Biochemist: The target is a SEC63 domain-containing protein from Colletotrichum: MASLVEHGVKTVRRLAEMDFFHIERVLSRNPPFGQKIVRSLAHFPRLVLAVDIPKRDEGPKSGIIVRAILGCSNREAPVWKKTTPWVTMAAETSDGRLVFFWKGKVKSLMPTKDLVFAIEAVKGEKVFVWASCEEIAGTYVTGEVTV

The starting nanobody, numbered sequentially along its chain, is: QVQLVESGGGLVQAGGSLRLSCAASGRLSDSYSVGWYRQAPGKQRELVAAIYPGDLTFYGDFVKGRFTISRGNAKNTVYLQMNSLSVEDTAVYYCAALDLSGFPGNVTDEENVDYWGQGTQVTVSS

Co-folded model of the target and the binder:
Amino acid sequence: MASLVEHGVKTVRRLAEMDFFHIERVLSRNPPFGQKIVRSLAHFPRLVLAVDIPKRDEGPKSGIIVRAILGCSNREAPVWKKTTPWVTMAAETSDGRLVFFWKGKVKSLMPTKDLVFAIEAVKGEKVFVWASCEEIAGTYVTGEVTV
Amino acid sequence: QVQLVESGGGLVQAGGSLRLSCAASGRLSDSYSVGWYRQAPGKQRELVAAIYPGDLTFYGDFVKGRFTISRGNAKNTVYLQMNSLSVEDTAVYYCAALDLSGFPGNVTDEENVDYWGQGTQVTVSS
Repeated sequence: MASLVEHGVKTVRRLAEMDFFHIERVLSRNPPFGQKIVRSLAHFPRLVLAVDIPKRDEGPKSGIIVRAILGCSNREAPVWKKTTPWVTMAAETSDGRLVFFWKGKVKSLMPTKDLVFAIEAVKGEKVFVWASCEEIAGTYVTGEVTV
Repeated sequence: QVQLVESGGGLVQAGGSLRLSCAASGRLSDSYSVGWYRQAPGKQRELVAAIYPGDLTFYGDFVKGRFTISRGNAKNTVYLQMNSLSVEDTAVYYCAALDLSGFPGNVTDEENVDYWGQGTQVTVSS
């Protein structure tokens, strides 16, 4: 890791994008070391999250529909410690109410899944959404939308 | 425990209409969200529409205003009115319910659905 940082590689996502010959050169390692790292990083879960309100309200209703588009950009479904990782997603309003919770396997997000939920919120409130793989650091992603 | 029974499927010509019903045996209280899924042969099951507490609704993009989900007066029946049907709408339609009384759920995630109906066939002929 220190040698990777010295060569401008500071995140697991950046490392996962490097080809194996470049990795071997940066770390001064012989083949197939770079191939082994790239293969291992191919299974590091790379979550993507977008949040919207899919349709305008049709009146003075207090409720809204929020859509969280949650996906995994890995080419293959990640396997971590010989299992399919679990993903937790939650949503909170700007006044601190937990309004949605979801848990599922990362493979069910490939390439994306629409997670649609109804909440009570007023115009001007924000809805914060976050997701991560359980027990895997660096997988956290966030999104927000204003009502 | 809730059991869901779909009805109203059948054969219809393109451009026609059908009304699907989903009746619950154990009352769908105000805490349930209810959705309709469909599955055509060789395709993955997909969400058609959902209705949440407070009668908020969501429709899949392919619906394009042609379908309407609603609750009956007694709130133990959910309807799917399907208009302007085309051959691409041919599928088995399933009713799904998720109880939100403890925590907001997501009927759009079929893996977390509490109750499924047995399905009703809709066939649209050209």

Structural biologist: All structures and binding outcomes here are computed predictions, with no experiments behind them.

Biochemist: How does the binder mutation Asp109Asn affect recognition of the target?

Structural biologist: Predicted recognition suffers badly, so the starting design stays. Asp109, in the binder's CDR3 loop, hydrogen-bonds to target Trp102 and forms a salt bridge with target Lys113. With asparagine, the binder cannot be placed reliably. The side chains are similar in size, so the lost charge probably matters.

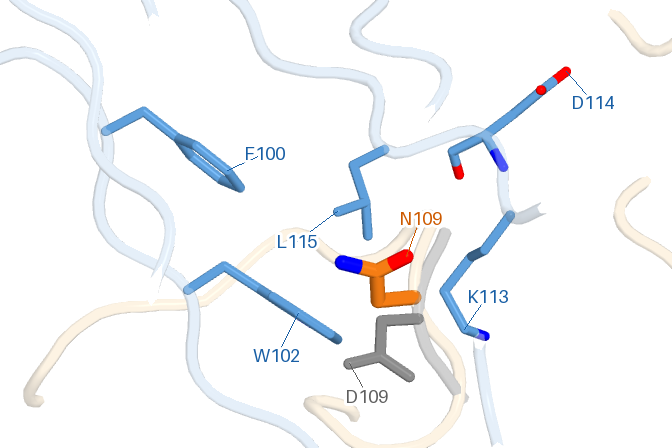
Asp109Asn overlaid on the earlier pose near target Trp102 and Lys113, with the old side chain gray, the new one orange and target residues blue. The close-ups each come from a single predicted structure, whose polar contacts are dashed; the description keeps to bonds found in a majority of the models.

Biochemist: True or false: Phe103Gly changes binding very little.

Structural biologist: True, as modelled, so the start remains the current lead. Phe103 in CDR3 rests against target Leu98 and Phe101, whereas glycine makes no lasting contact. The contacts don't explain why that loss is tolerated.

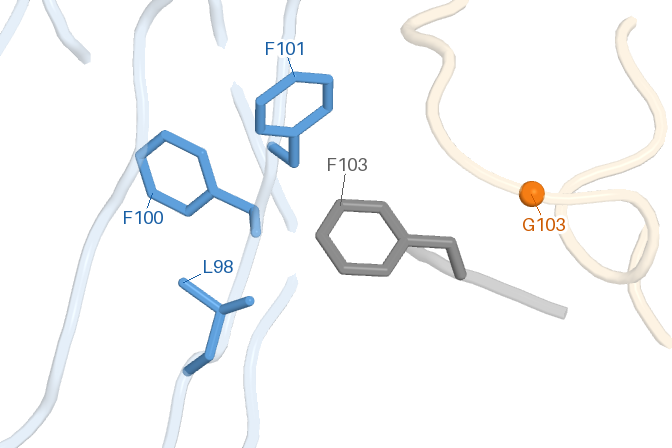
Phe103Gly beside target Leu98, Phe100 and Phe101.

Biochemist: How does binding shift, if at all, with Tyr52Phe + Phe58Tyr?

Structural biologist: Predicted binding shifts sharply upward, making this the current lead. In CDR2, residue 52 keeps target Ile65 and Ala118, but trades its packing and backbone hydrogen bond at Val116 for contact with Phe117. Binder residue 58 still covers target Pro54, Ile65 and Val116.

Binder Val107 also gains packing and a backbone-to-backbone hydrogen bond with target Val116, while binder Thr108 loses its bond there. CDR3 may fit this target strand better, though this round cannot separate the two mutations.

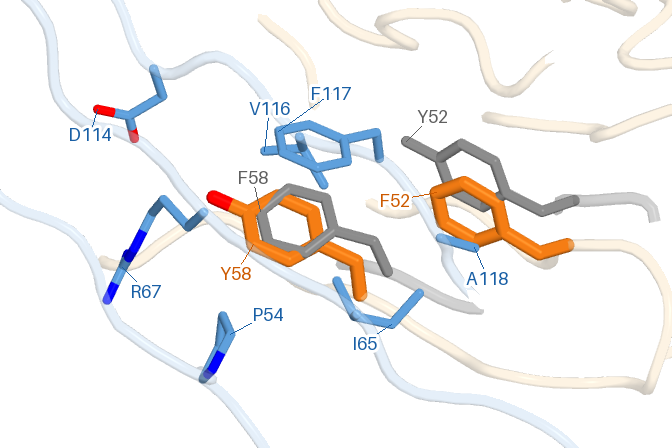
Tyr52Phe + Phe58Tyr among target Pro54, Ile65, Val116, Phe117 and Ala118.

Biochemist: Suppose someone put Phe103Gly into this new lead. Would that be an upgrade?

Structural biologist: No, a predicted downgrade, and it is dropped. Here binder Phe103 lies along target Leu98, Val99, Phe100 and Phe101. Glycine gives that up, and binder Val107 loses its hold on target Val116. New contacts from binder Pro104 and Thr108 apparently don't compensate. The same mutation can cost more in a different background.

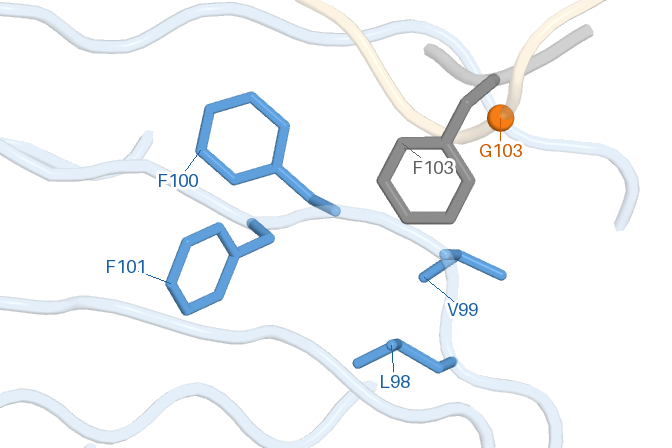
Phe103Gly beside target Leu98 through Phe101.

Biochemist: What is the expected outcome of Tyr58Leu relative to the current lead?

Structural biologist: Binding is likely to be severely impaired, so tyrosine stays. Its ring spans target Pro54, Ile65 and Val116, while the leucine variant has no dependable binding position. Hydrophobicity alone seems insufficient here.

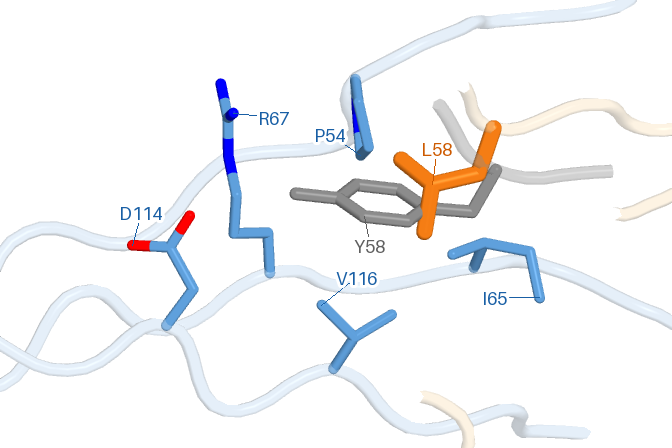
Tyr58Leu near target Pro54, Ile65 and Val116.

Biochemist: Does Tyr58Val represent an improvement?

Structural biologist: No, a large predicted regression, also discarded. Valine retains target Val116 but no longer reaches Pro54 or Ile65. Together with leucine, that suggests this patch needs a broad aromatic ring.

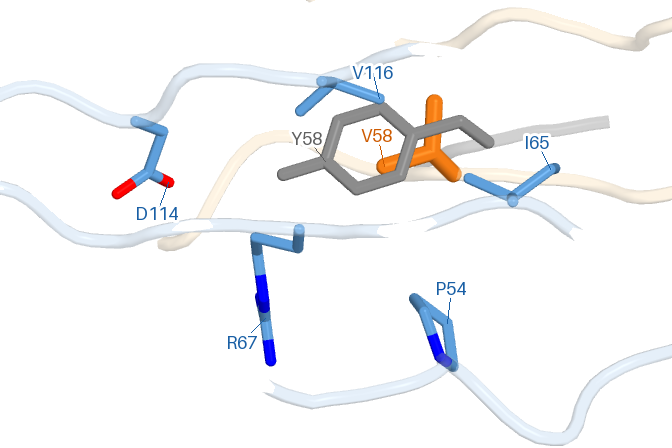
Tyr58Val near target Pro54, Ile65 and Val116.

Biochemist: I wonder what Phe52Arg + Gly105Arg + Asp109Ser does to recognition.

Structural biologist: Modelled recognition suffers greatly, and the lead stands. No trustworthy arrangement of the complex emerges. Arginine replaces a ring seated against target Ile65, Phe117 and Ala118, another replaces a glycine at the contact's edge, and serine removes the charge that pairs with target Lys113. Any of these could contribute.

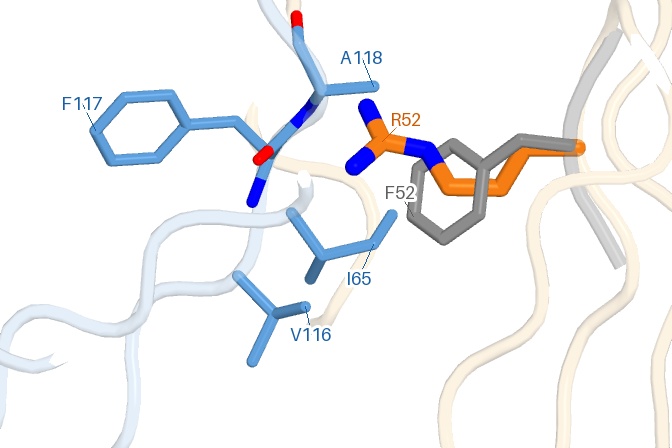
Phe52Arg overlaid on the earlier pose, with target Ile65, Phe117 and Ala118.

Biochemist: True or false: Phe103Leu + Val107Phe makes little difference to binding.

Structural biologist: False; computed binding deteriorates, and neither is kept. Binder Leu103 doesn't maintain the old ring's contacts, and Phe107 lies against target Phe100 and Phe117 instead of pairing with Val116. The binder shifts, its Gly105 gaining a backbone bond to target Val99 while its Asn106 loses one to Val116. Disrupted strand pairing is a plausible cause.

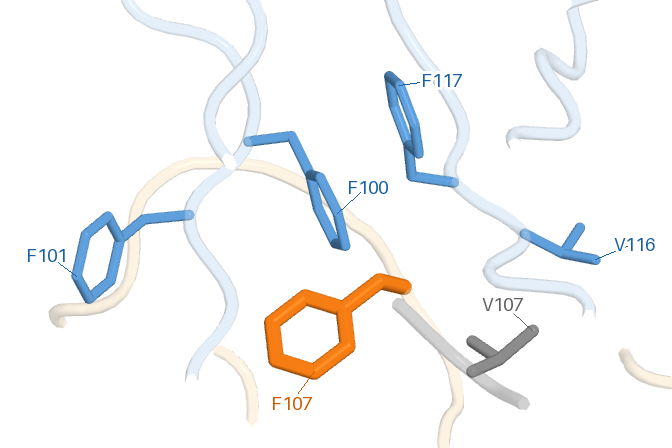
Val107Phe near target Phe100, Val116 and Phe117, with the old binder overlaid on the new pose.

Biochemist: Which way, if any, does binding move with Gly105Asp?

Structural biologist: Downward in the prediction, so glycine stays. Gly105 only grazes target Phe100, Val116 and Phe117, and aspartate finds no stable partner. Its binder neighbour Asn106 loses contact with target Leu115 and its bond to the Val116 backbone. The cost may come from unsettling the loop.

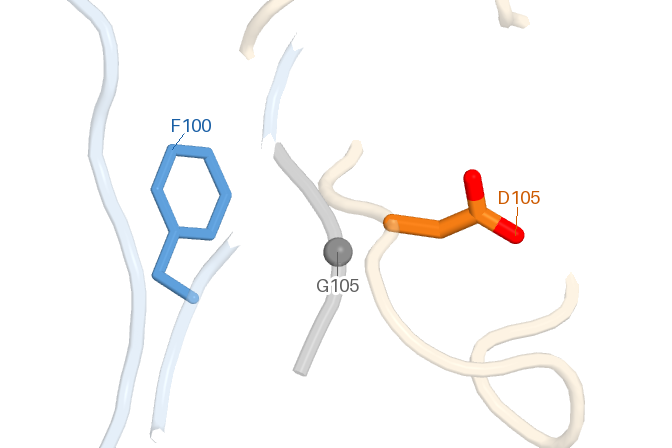
Gly105Asp beside target Phe100.

Biochemist: Would swapping in Leu56Gln + Asn106Asp + Thr108Ser be an upgrade?

Structural biologist: No, a steep downgrade in predicted binding, and all are dropped. In CDR2, Gln56 hydrogen-bonds to the backbone of target Gly63 but loses leucine's contacts with Lys61 and Ile64. Binder Asp106 gives up asparagine's packing and its bond to target Val116, and binder Val107 lets go too. Ser108 adds bonds to target Lys113 and Val116, so new hydrogen bonds don't guarantee a better interface. No single mutation can be blamed.

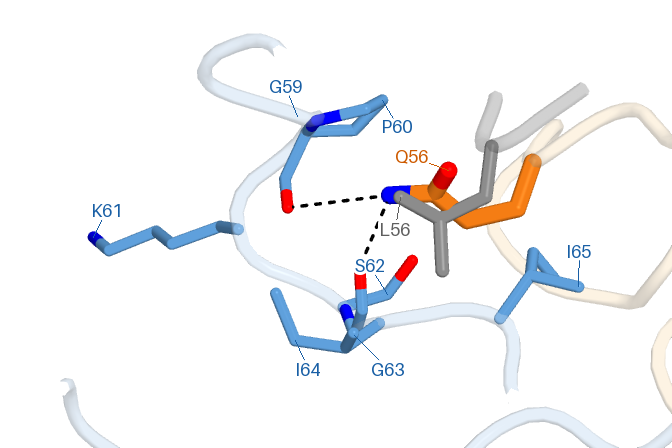
Leu56Gln beside target Lys61, Gly63, Ile64 and Ile65.

Biochemist: Give me the expected outcome of Thr57Pro + Thr108Val.

Structural biologist: Likely impaired relative to the current lead, which stays. Binder residue 57 only brushes target Ile65 either way. Val108 lacks threonine's hydroxyl, and loses both the bond to the target's Asp114 backbone and firm contact with Val116. Binder Asn106 also loses its hydrogen bond. The missing hydroxyl is a suspect, but proline could also distort CDR2.

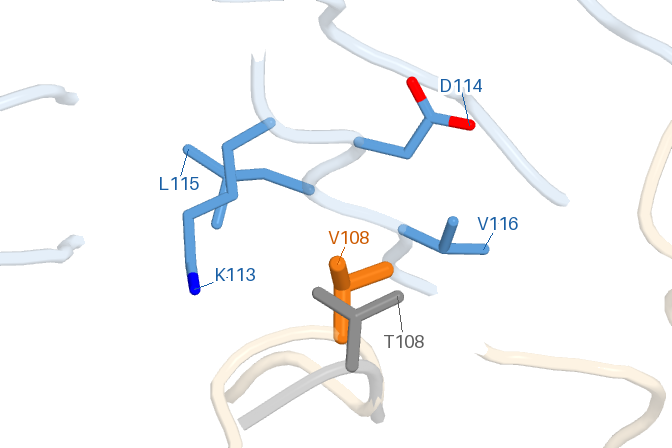
Thr108Val alongside target Lys113 through Val116.

Biochemist: Is Phe103Gly + Gly105Lys + Thr108Ser an improvement?

Structural biologist: Yes, a predicted improvement, and it becomes the current lead. The contacts don't explain it. Binder Gly103 abandons the target patch from Leu98 to Phe101, Lys105 skims the surface much as glycine does, and Ser108 has only faint contact with target Asp114 and Val116. Since Phe103Gly alone hurts the same parent, the accompanying mutations seem to matter.

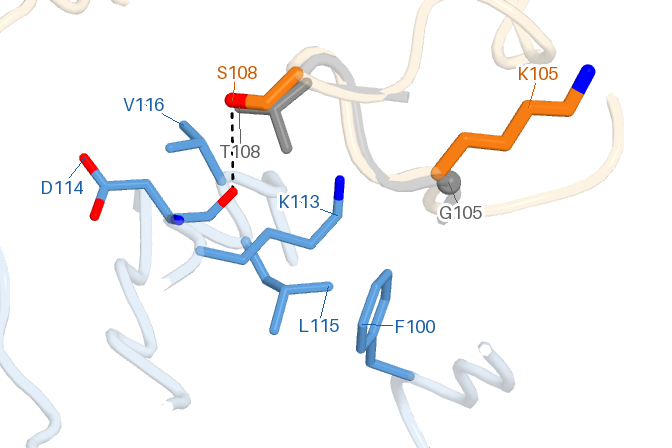
Gly105Lys + Thr108Ser near target Phe100, Asp114 and Val116.

Biochemist: Help me understand how Tyr58Arg affects recognition.

Structural biologist: Recognition is predicted to suffer heavily, so tyrosine remains. In this lead its ring contacts target Pro54, Ile65, Arg67 and Val116, and with arginine the binder's placement becomes uncertain. A positive charge probably suits neither the hydrophobic patch nor target Arg67, and again the aromatic ring is gone.

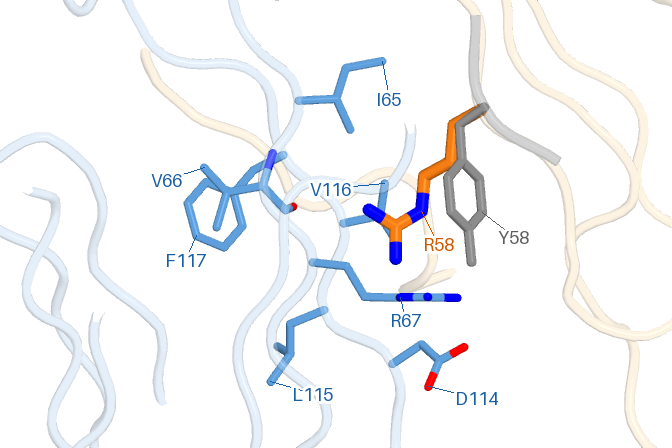
Tyr58Arg overlaid on the earlier pose, with target Ile65, Arg67 and Val116.

Biochemist: True or false: Ser108Thr leaves binding much as it is.

Structural biologist: False; modelled binding improves, and this becomes the current lead. Where serine hardly engages, threonine hydrogen-bonds to the target's Asp114 backbone and sits against Val116. It may work by offering both a hydroxyl, which valine lacks, and a methyl group, which serine lacks. The earlier triple mutation therefore seems to gain despite its serine.

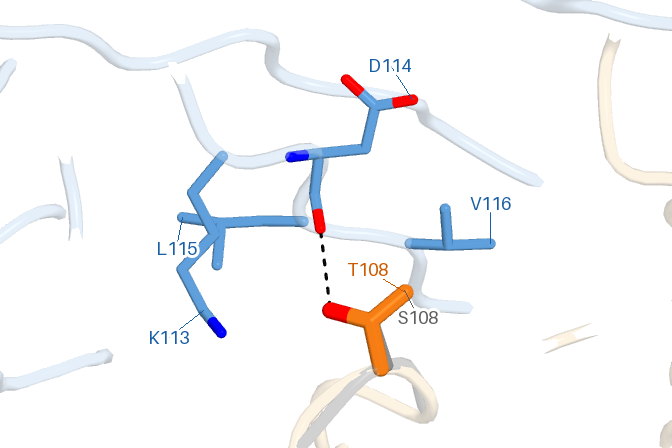
Ser108Thr alongside target Asp114, Leu115 and Val116.

Biochemist: Can you tell me whether binding shifts with Phe52Tyr?

Structural biologist: It is expected to shift downward, so phenylalanine stays. Tyrosine keeps target Ile65 and Ala118 but loses Phe117, suggesting that a hydroxyl fits this nonpolar site poorly. That supports a role for Phe52 in the earlier paired gain.

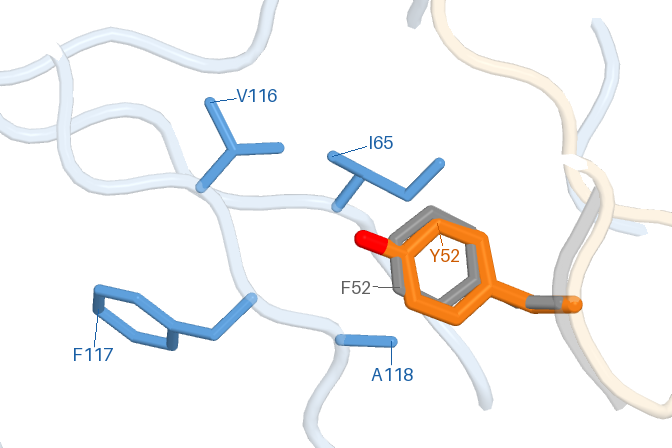
Phe52Tyr among target Ile65, Phe117 and Ala118.

Biochemist: Suppose someone introduced Thr57His. Would that be an upgrade?

Structural biologist: No, more of a wash in the prediction, and the lead is unchanged. Threonine lightly touches target Lys55, Glu58 and Ile65, and histidine only brushes the latter two. Neither seems to contribute much.

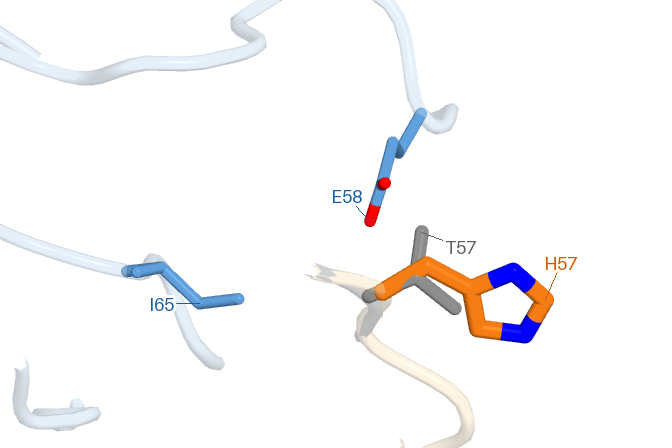
Thr57His near target Glu58 and Ile65.

Biochemist: Which design ranks best overall?

Structural biologist: The one carrying Tyr52Phe + Phe58Tyr + Phe103Gly + Gly105Lys. Its interface is confidently modelled, and its predicted binding is far better than the start's. Its sequence is: QVQLVESGGGLVQAGGSLRLSCAASGRLSDSYSVGWYRQAPGKQRELVAAIFPGDLTYYGDFVKGRFTISRGNAKNTVYLQMNSLSVEDTAVYYCAALDLSGGPKNVTDEENVDYWGQGTQVTVSS

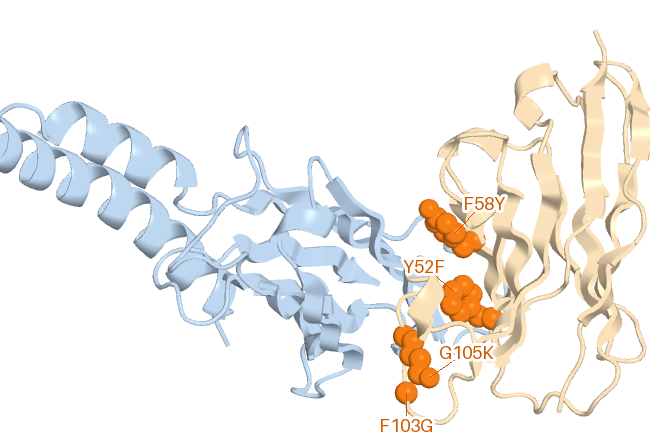
The whole final complex, with the target pale blue, the binder pale orange and side chains that differ from the start as orange spheres.

Biochemist: What does this target want from a binder?

Structural biologist: The predictions favor a hydrophobic CDR2 around target Ile65. That means phenylalanine at binder position 52 reaching target Phe117, and an aromatic ring at 58 spanning target Pro54 and Val116. Binder Leu56 packs alongside, though it is never varied alone.

In CDR3, they favor hydrogen bonds along the target's strand, from binder Asn106 and Val107 to the Val116 backbone and from binder Thr108 to the Asp114 backbone. A negatively charged Asp109 completes the interface against target Trp102 and Lys113. Binder Gly103 and Lys105 do well together, but lysine's share is never isolated and glycine alone brings no gain.

The changes they disfavor in the binder are leucine, valine or arginine at 58, tyrosine at 52, aspartate at 105, serine at 108 and loss of the charge at 109. Combinations that pull binder residues 106 and 107 off target Val116 also fare poorly.